Antibody edits and their predicted effects on binding to a Flavobacteriales HMA domain

The target is an HMA domain-containing protein from Flavobacteriales.

Target sequence: MDNTNIQFKTNLNCSNCVGKVTADLNEAVGEGQWTVDTTVSDKILTVKNDALTAEEVVNIIKKKGFKAESL

Starting antibody Fv: VH: EVQLVESGGGLVQPGGSLRLSCAASGFSKKIRRIHWVRQAPGKGLEWVASIFLLVDHASYADSVKGRFTISADTSKNTAYLQMNSLRAEDTAVYYCAREAPVKESEDDYHLLLYWGQGTLVTVSS VL: DIQMTQSPSSLSASVGDRVTITCRASQSIYSNRLAWYQQKPGKAPKLLIYSASILDSGVPSRFSGSRSGTDFTLTISSLQPEDFATYYCQQHRSGKKLTFGQGTKVELK

Co-folded model of the target and the binder:
Amino acid sequence: MDNTNIQFKTNLNCSNCVGKVTADLNEAVGEGQWTVDTTVSDKILTVKNDALTAEEVVNIIKKKGFKAESL
Amino acid sequence: EVQLVESGGGLVQPGGSLRLSCAASGFSKKIRRIHWVRQAPGKGLEWVASIFLLVDHASYADSVKGRFTISADTSKNTAYLQMNSLRAEDTAVYYCAREAPVKESEDDYHLLLYWGQGTLVTVSS
Amino acid sequence: DIQMTQSPSSLSASVGDRVTITCRASQSIYSNRLAWYQQKPGKAPKLLIYSASILDSGVPSRFSGSRSGTDFTLTISSLQPEDFATYYCQQHRSGKKLTFGQGTKVELK
Repeated sequence: MDNTNIQFKTNLNCSNCVGKVTADLNEAVGEGQWTVDTTVSDKILTVKNDALTAEEVVNIIKKKGFKAESL
Repeated sequence: EVQLVESGGGLVQPGGSLRLSCAASGFSKKIRRIHWVRQAPGKGLEWVASIFLLVDHASYADSVKGRFTISADTSKNTAYLQMNSLRAEDTAVYYCAREAPVKESEDDYHLLLYWGQGTLVTVSS
Repeated sequence: DIQMTQSPSSLSASVGDRVTITCRASQSIYSNRLAWYQQKPGKAPKLLIYSASILDSGVPSRFSGSRSGTDFTLTISSLQPEDFATYYCQQHRSGKKLTFGQGTKVELK
């Protein structure tokens, strides 16, 4: 089966934090192809396709001053 | 006109170094990833390295890890392959290739849609 | 790492023949992210088929691709003079090193 969702624990704690990574994530994986669930303690980023490797996603988040760890 | 142009190939002795360039032009969208793919004389295609330009993330084939370094200068739309500790088995035509979706609405981002003409690297005494 | 094994390594055929080339992935969890490229001597490869069965724009309809499990097939229904070339399969999924098959050379009989 083709499983393209990958998930990350992050410190994207609020909507402003999510806003700082939005442009790069939209460019890299596509608008609507990712979500951040800020209602859970781990602030889970889900990427819904395989346009990027896990390390590339982590580096996008780190470039903006945040942390991410693939699950 | 969409174009990828490799340069920097030549004859070099074993243990030597060489730096290849891949200049991209004519692209209307930002280039996501540049790949180096090589082909030894009479042999098949072998992926060598790639760089994801948004964050300068590099990946390498096991056969070149530790000897080759891929980098990019996004202001010049150019990727580089620094090749050190060259061996006879590195003799090949080196192509650069641009990863692109076939259609902009597709999520098949890992296709090598655009290729350069290649540059020959010969490693020989 | 996923290895792609092509067969045959070479074949001889006449204009008008039906040609079939097979590419097998080493792992059963592989998806439909497989491309076929054509390469003529002295030229860079050219994309023919992606996602196992979808023809790139401008590719003649005599080319087709299919899959069954980990086996992927490129078919040329009626070989033309311009189809004598070497064909490569390539896995194109993210998060993996790119892997090409070793190639299949199609020669004039």

Every structure and binding outcome described here is a computed prediction, not a measurement.

The first mutant combines H:Y109F, H:H110Y and H:L113A. (H: and L: mark the antibody's heavy and light chains, each numbered sequentially; target residues have no prefix.) In the template, the best design so far, H:Y109 rests on A51, H:H110 hydrogen-bonds to the backbone of D50 and A51, and H:L113 has no stable contact. In this binder, the edits are predicted to leave binding about the same. The new tyrosine holds A51 but not D50, the phenylalanine only grazes V29, and L:S94 loses its bond to T53. These details seem dispensable, and the template stays.

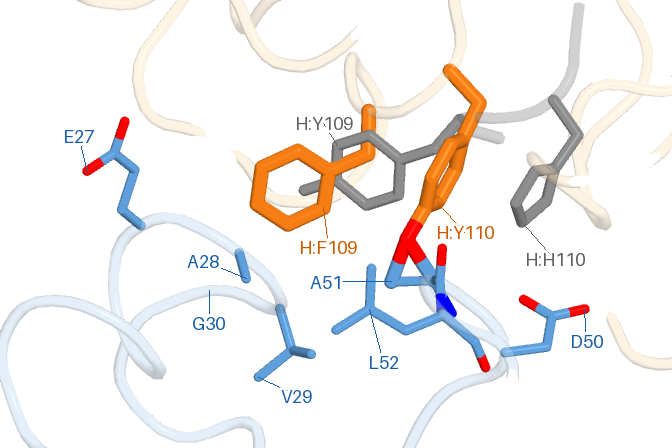
H:H110Y and H:Y109F near V29, D50 and A51, with old side chains gray, new ones orange and target residues blue. Each close-up shows one of several predicted models, with close polar atoms joined by dashes; a bond that most other predictions lack is treated as absent in the text.

H:L54I alters a CDR-H2 leucine that lies against D24 and I60 and hydrogen-bonds through its backbone to K63. The prediction is a worse binder. Isoleucine keeps I60 and K63 but trades D24 for E27 and A28. It is as hydrophobic as leucine but branches closer to the backbone, so shape is the likely problem.

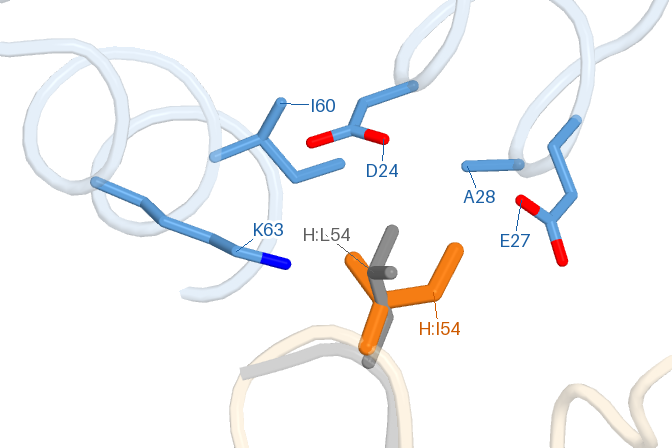
H:L54I with D24, E27, A28, I60 and K63.

Next come L:S31Y, L:R93K and L:G95Q, whose original residues only brush D2, D50 and T53, respectively. Predicted binding is flat against the template, which is retained. The tyrosine settles against T4, the lysine makes no lasting contact, and the glutamine still skims T53. H:H110 also loses its hold on D50 and A51, which suggests that it is not an essential anchor.

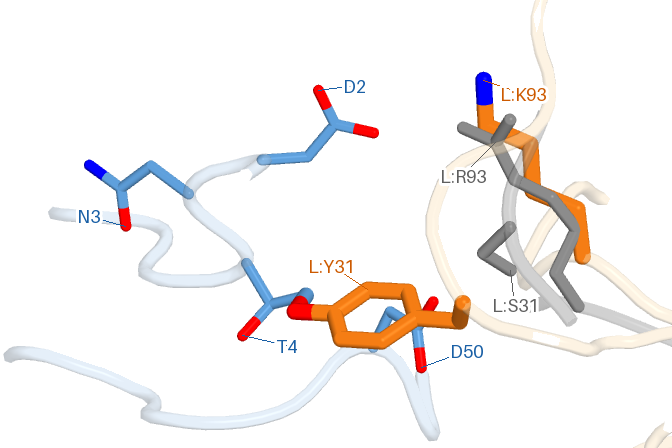
L:S31Y and L:R93K near D2, T4 and D50, with the old binder laid onto the new pose.

L:I29G removes a CDR-L1 side chain that has no persistent contact with the target. If it is engineered in, the target is expected to find an essentially unchanged partner. Glycine makes no contact either, and any added loop flexibility appears to matter little. The edit is not kept.

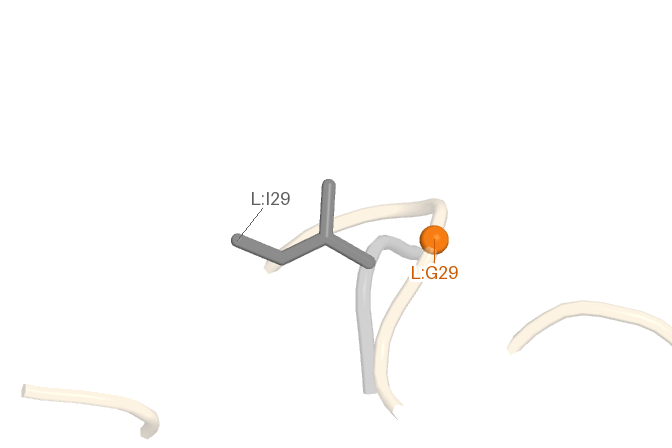
L:I29G, with no target residue close enough to be drawn.

H:R33L, H:F52I and L:S94Y are tried together. H:R33 forms a salt bridge with E56, H:F52 nestles against L52, E56 and I60, and L:S94 hydrogen-bonds to the backbone of D50, L52 and T53. What the edits produce, by prediction, is far weaker binding. The model cannot place this mutant reliably. Lost charge, a lost ring and crowding at the D50 loop are all plausible causes, and this mutant cannot separate them.

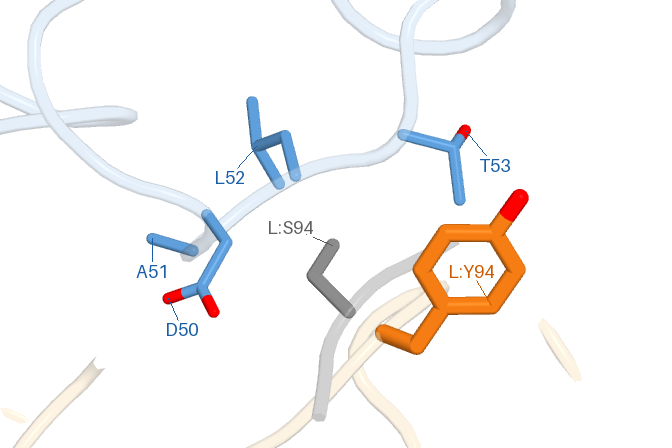
L:S94Y beside D50, A51, L52 and T53.

The following mutant carries H:R32N, H:V55S and H:H110Y. H:R32 hydrogen-bonds to the backbone of A28 and A51, H:V55 sits against N59 and I60, and H:H110 binds at D50 and A51. In this binder, the combination sharply reduces predicted binding, leaving no dependable pose. Since H:H110Y was tolerated earlier, suspicion falls on the other edits: asparagine lacks arginine's reach, and serine offers I60 little nonpolar surface.

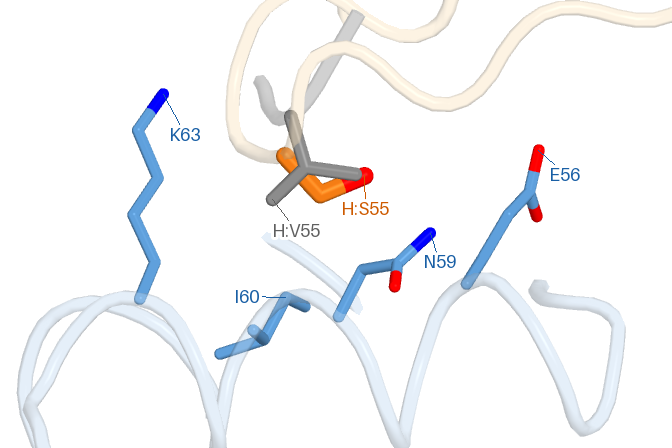
H:V55S with E56, N59, I60 and K63.

H:F52I is now made alone, replacing the ring that covers L52, E56 and I60. The modelled result is a much worse binder, with no trustworthy placement on the target. This edit by itself could therefore account for the earlier loss alongside H:R33L and L:S94Y. Hydrophobicity is apparently not enough here, and the patch probably needs phenylalanine's broad, flat face.

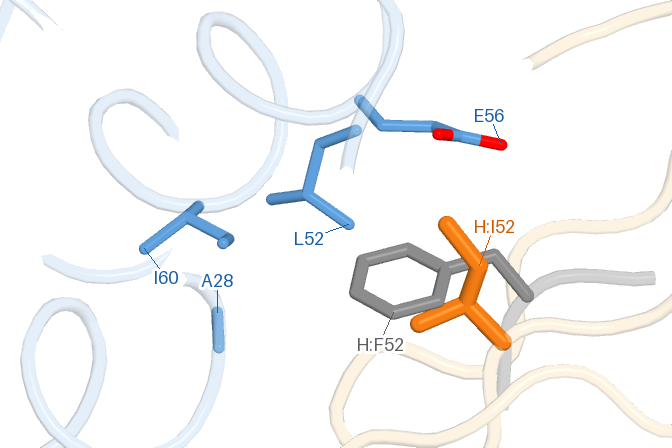
H:F52I among A28, L52, E56 and I60.

H:R33G, H:F52Y and H:L54F together alter the salt bridge to E56, the ring against L52 and the leucine against D24 and I60. Computed binding is far down against the template, and the pose is too uncertain to read. Glycine cannot pair with E56, tyrosine brings a hydroxyl to a largely nonpolar patch, and phenylalanine is bulkier than leucine. Any of these might be responsible.

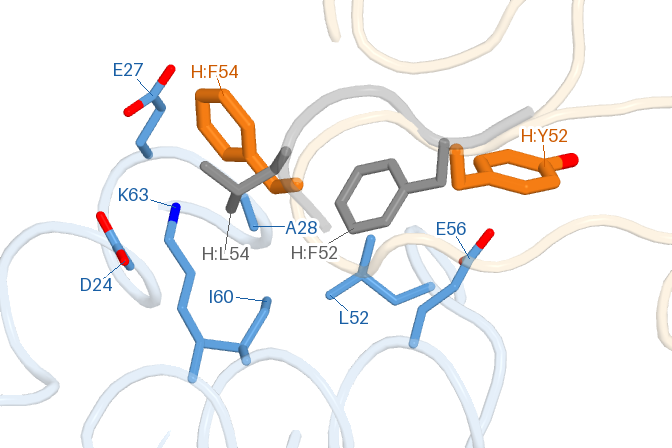
H:L54F and H:F52Y near D24, L52, E56 and I60, with the mutant laid onto the template's pose.

Another mutant joins H:L54G, H:H110Y and L:I54N. H:L54 touches D24, I60 and K63, H:H110 touches D50 and A51, and L:I54 is out of regular contact. With these engineered in, the target is predicted to find a looser partner. Glycine preserves the backbone bond to K63 but has no side chain to meet D24 or I60, the tyrosine just grazes A51, and the asparagine stays clear. The missing leucine is a likely cause, though not an isolated one.

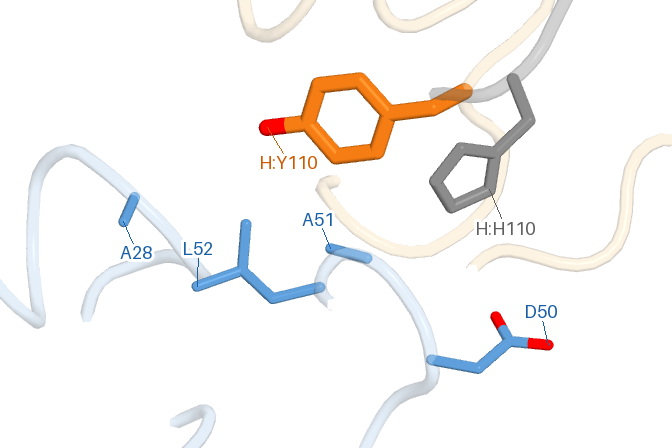
H:H110Y near A28, D50, A51 and L52.

H:L54N swaps the leucine against D24 and I60 for a polar residue of similar size. What it produces is weaker predicted binding. Again the backbone bond to K63 survives while the side-chain contacts vanish. That bond evidently cannot make up for the lost nonpolar packing.

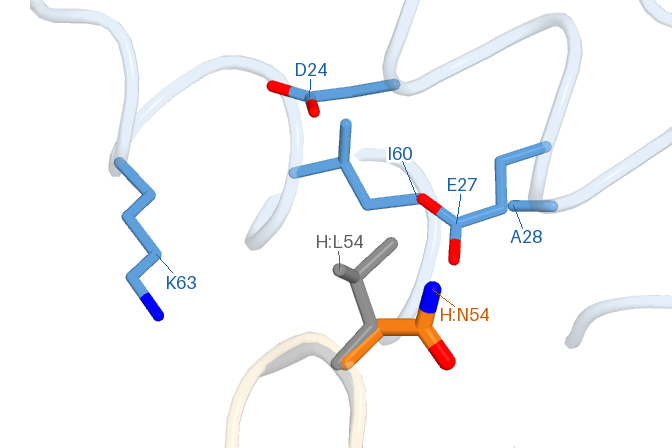
H:L54N with D24, E27, A28, I60 and K63.

H:H57V replaces a histidine that leans on E55 and E56 and hydrogen-bonds to N59. In this binder, the edit boosts predicted binding, and the mutant becomes the template. Valine gives up the hydrogen bond but fits against E55, E56 and N59 alike. Polar side chains have nonpolar stems, and a compact residue may sit more snugly on this stretch of helix. An exposed hydrogen bond also competes with water, so it may have been worth little.

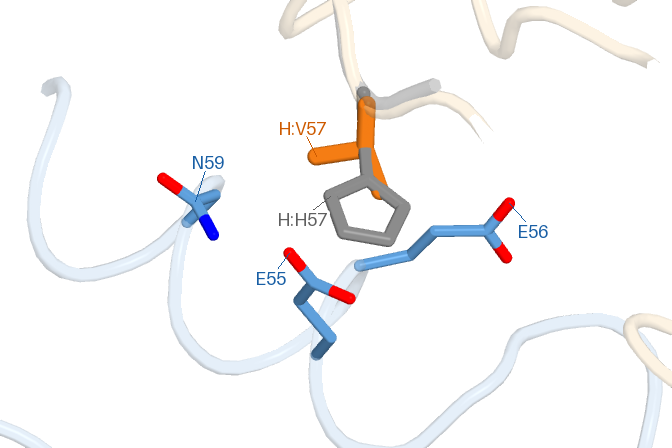
H:H57V against E55, E56 and N59.

On the new template, H:L54V shortens the side chain that contacts D24 and I60. The prediction is a far worse binder. Valine merely brushes E27, and H:R32 loses its bond to the A51 backbone. Like isoleucine, valine branches early, and it is probably also too short to fill leucine's place.

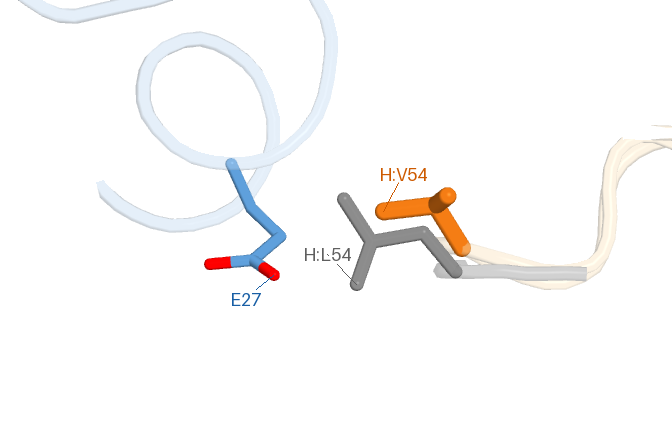
H:L54V near E27, with the old binder laid onto the new pose.

H:L54F, H:V55I and H:Y109L come next, at residues that touch D24 and I60, N59 and I60, and A51, respectively. Predicted binding drops far below that of the template. The pose shifts: the phenylalanine and the new leucine have no firm contact, while the isoleucine takes over D24, E27, I60 and the bond to K63. New contacts form elsewhere, but H:R32 lets go of A51, H:F52 of E56 and H:V57 of E55. The bulkier CDR-H2 residues may push the loop out of register.

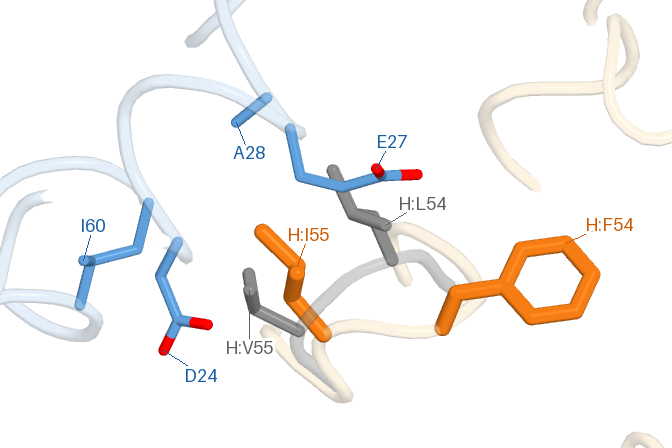
H:V55I and H:L54F near D24, E27, A28 and I60, with the old binder laid onto the new pose.

H:R32G, H:E106W and L:G95L change the arginine bonded to A28 and A51, along with residues that only skim N49 and T53. If they are engineered in, the target is expected to find a looser partner. Neither the glycine nor the tryptophan engages it, and the leucine meets D50 and T53 while L:S94 stops resting against D50. Losing the arginine's backbone bonds is the most plausible explanation, though it is not tested alone.

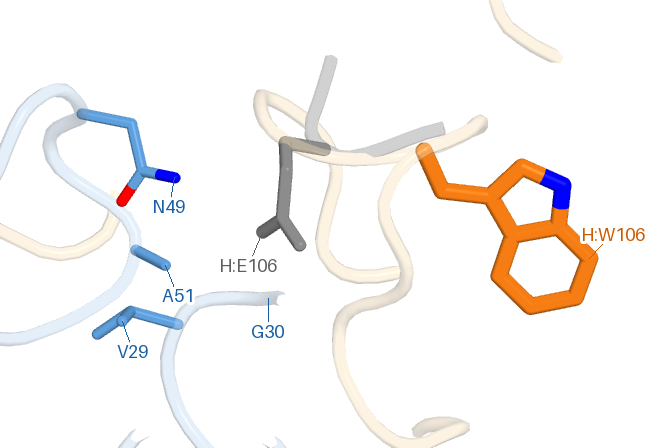
H:E106W near V29, G30, N49 and A51.

H:R33P, L:R33V and L:S94L are then combined. In this template, H:R33 pairs with E56 and bonds to the A51 backbone, L:R33 pairs with D50, and L:S94 bonds to the backbone of D50 and L52. What they produce is far weaker predicted binding, with no credible pose. Nonpolar side chains cannot replace these interactions with an acidic surface, and proline may distort its loop, but each edit's share is unknown.

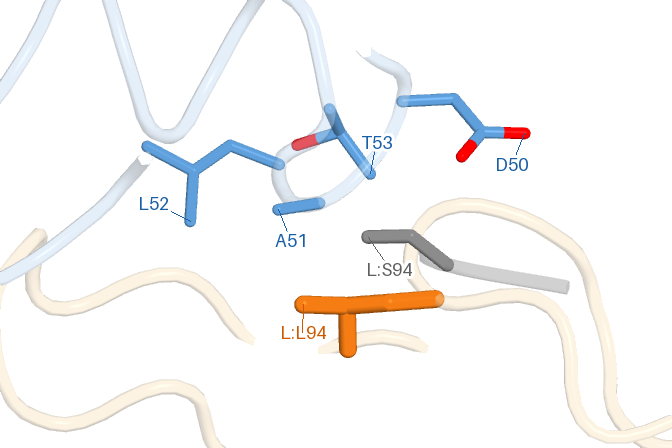
L:S94L near D50, A51, L52 and T53, with the mutant laid onto the template's pose.

H:F52W enlarges the ring that now lies against L52 and E56. In this binder, the edit greatly reduces predicted binding, and the model finds no convincing pose. Tryptophan is aromatic but probably too large. Taken with H:F52I, this suggests a site that selects for both size and shape.

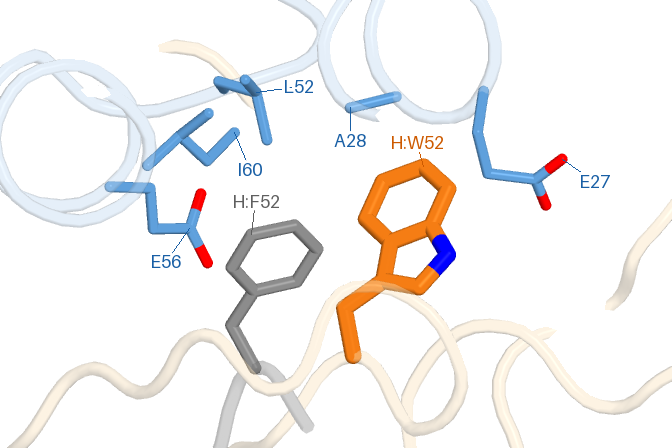
H:F52W among A28, L52, E56 and I60.

H:P101K, H:H110Y and L:Y30N are made together. H:P101 has no settled contact, H:H110 by now only grazes D50 and A51, and L:Y30 brushes D2. The prediction is a better binder, and this mutant becomes the template. The asparagine sits against D2, the tyrosine lightly touches E27, and the lysine makes no stable contact, while H:Y109 releases A51 and L:S94 releases D50. These contacts do not explain the gain. Added positive charge near an acidic target might help, but no single edit can be credited.

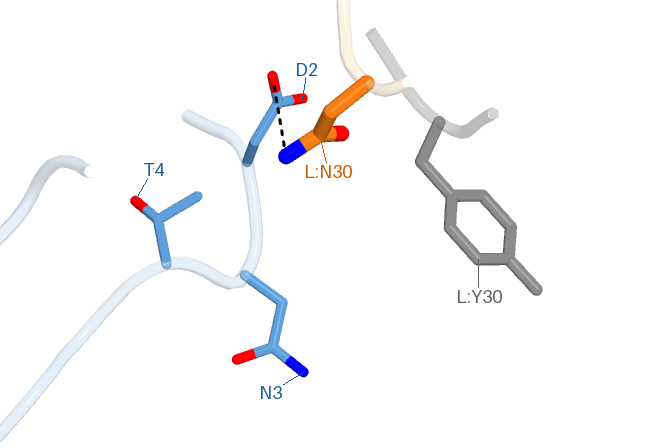
L:Y30N near D2, N3 and T4.

The best design overall carries H:H57V, H:P101K, H:H110Y and L:Y30N. It has a confidently modelled interface and is predicted to bind far better than the starting antibody.

Final sequence: VH: EVQLVESGGGLVQPGGSLRLSCAASGFSKKIRRIHWVRQAPGKGLEWVASIFLLVDVASYADSVKGRFTISADTSKNTAYLQMNSLRAEDTAVYYCAREAKVKESEDDYYLLLYWGQGTLVTVSS VL: DIQMTQSPSSLSASVGDRVTITCRASQSINSNRLAWYQQKPGKAPKLLIYSASILDSGVPSRFSGSRSGTDFTLTISSLQPEDFATYYCQQHRSGKKLTFGQGTKVELK

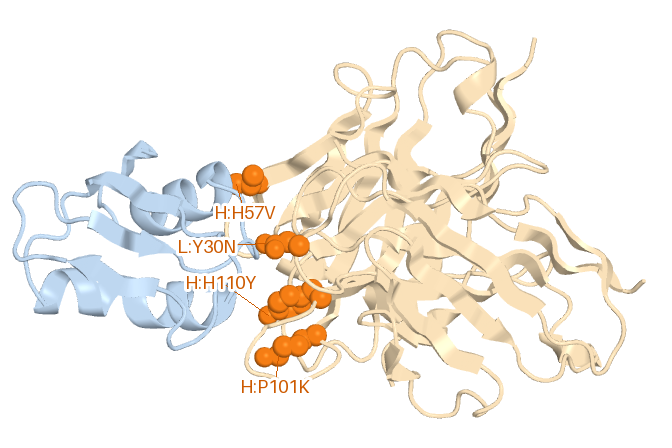
The whole final complex, with the target pale blue, the binder pale orange and side chains that differ from the start as orange spheres.

For this target, the predictions favor a closely fitted CDR-H2 over the patch around L52 and I60. They call for phenylalanine at H:52, leucine at H:54 and a compact nonpolar side chain such as valine at H:57. Valine at H:55 also covers I60, though it is never changed alone.

Around that core, the favored design sets positive side chains against acidic ones: H:K30 with E27, H:R33 with E56 and L:R33 with D50. H:R32 and the small, polar L:S94 hydrogen-bond to the target's backbone, and L:N30 touches D2. Support for these positions is less direct, coming from combined edits or, for H:K30, from the structure alone. CDR-H3 and the light-chain periphery appear more tolerant.

The predictions argue against resizing the ring at H:52, against early-branching, polar, tiny or bulky replacements at H:54, and against stripping away the interface arginines. Here, a swap that looks chemically conservative can still be a poor fit.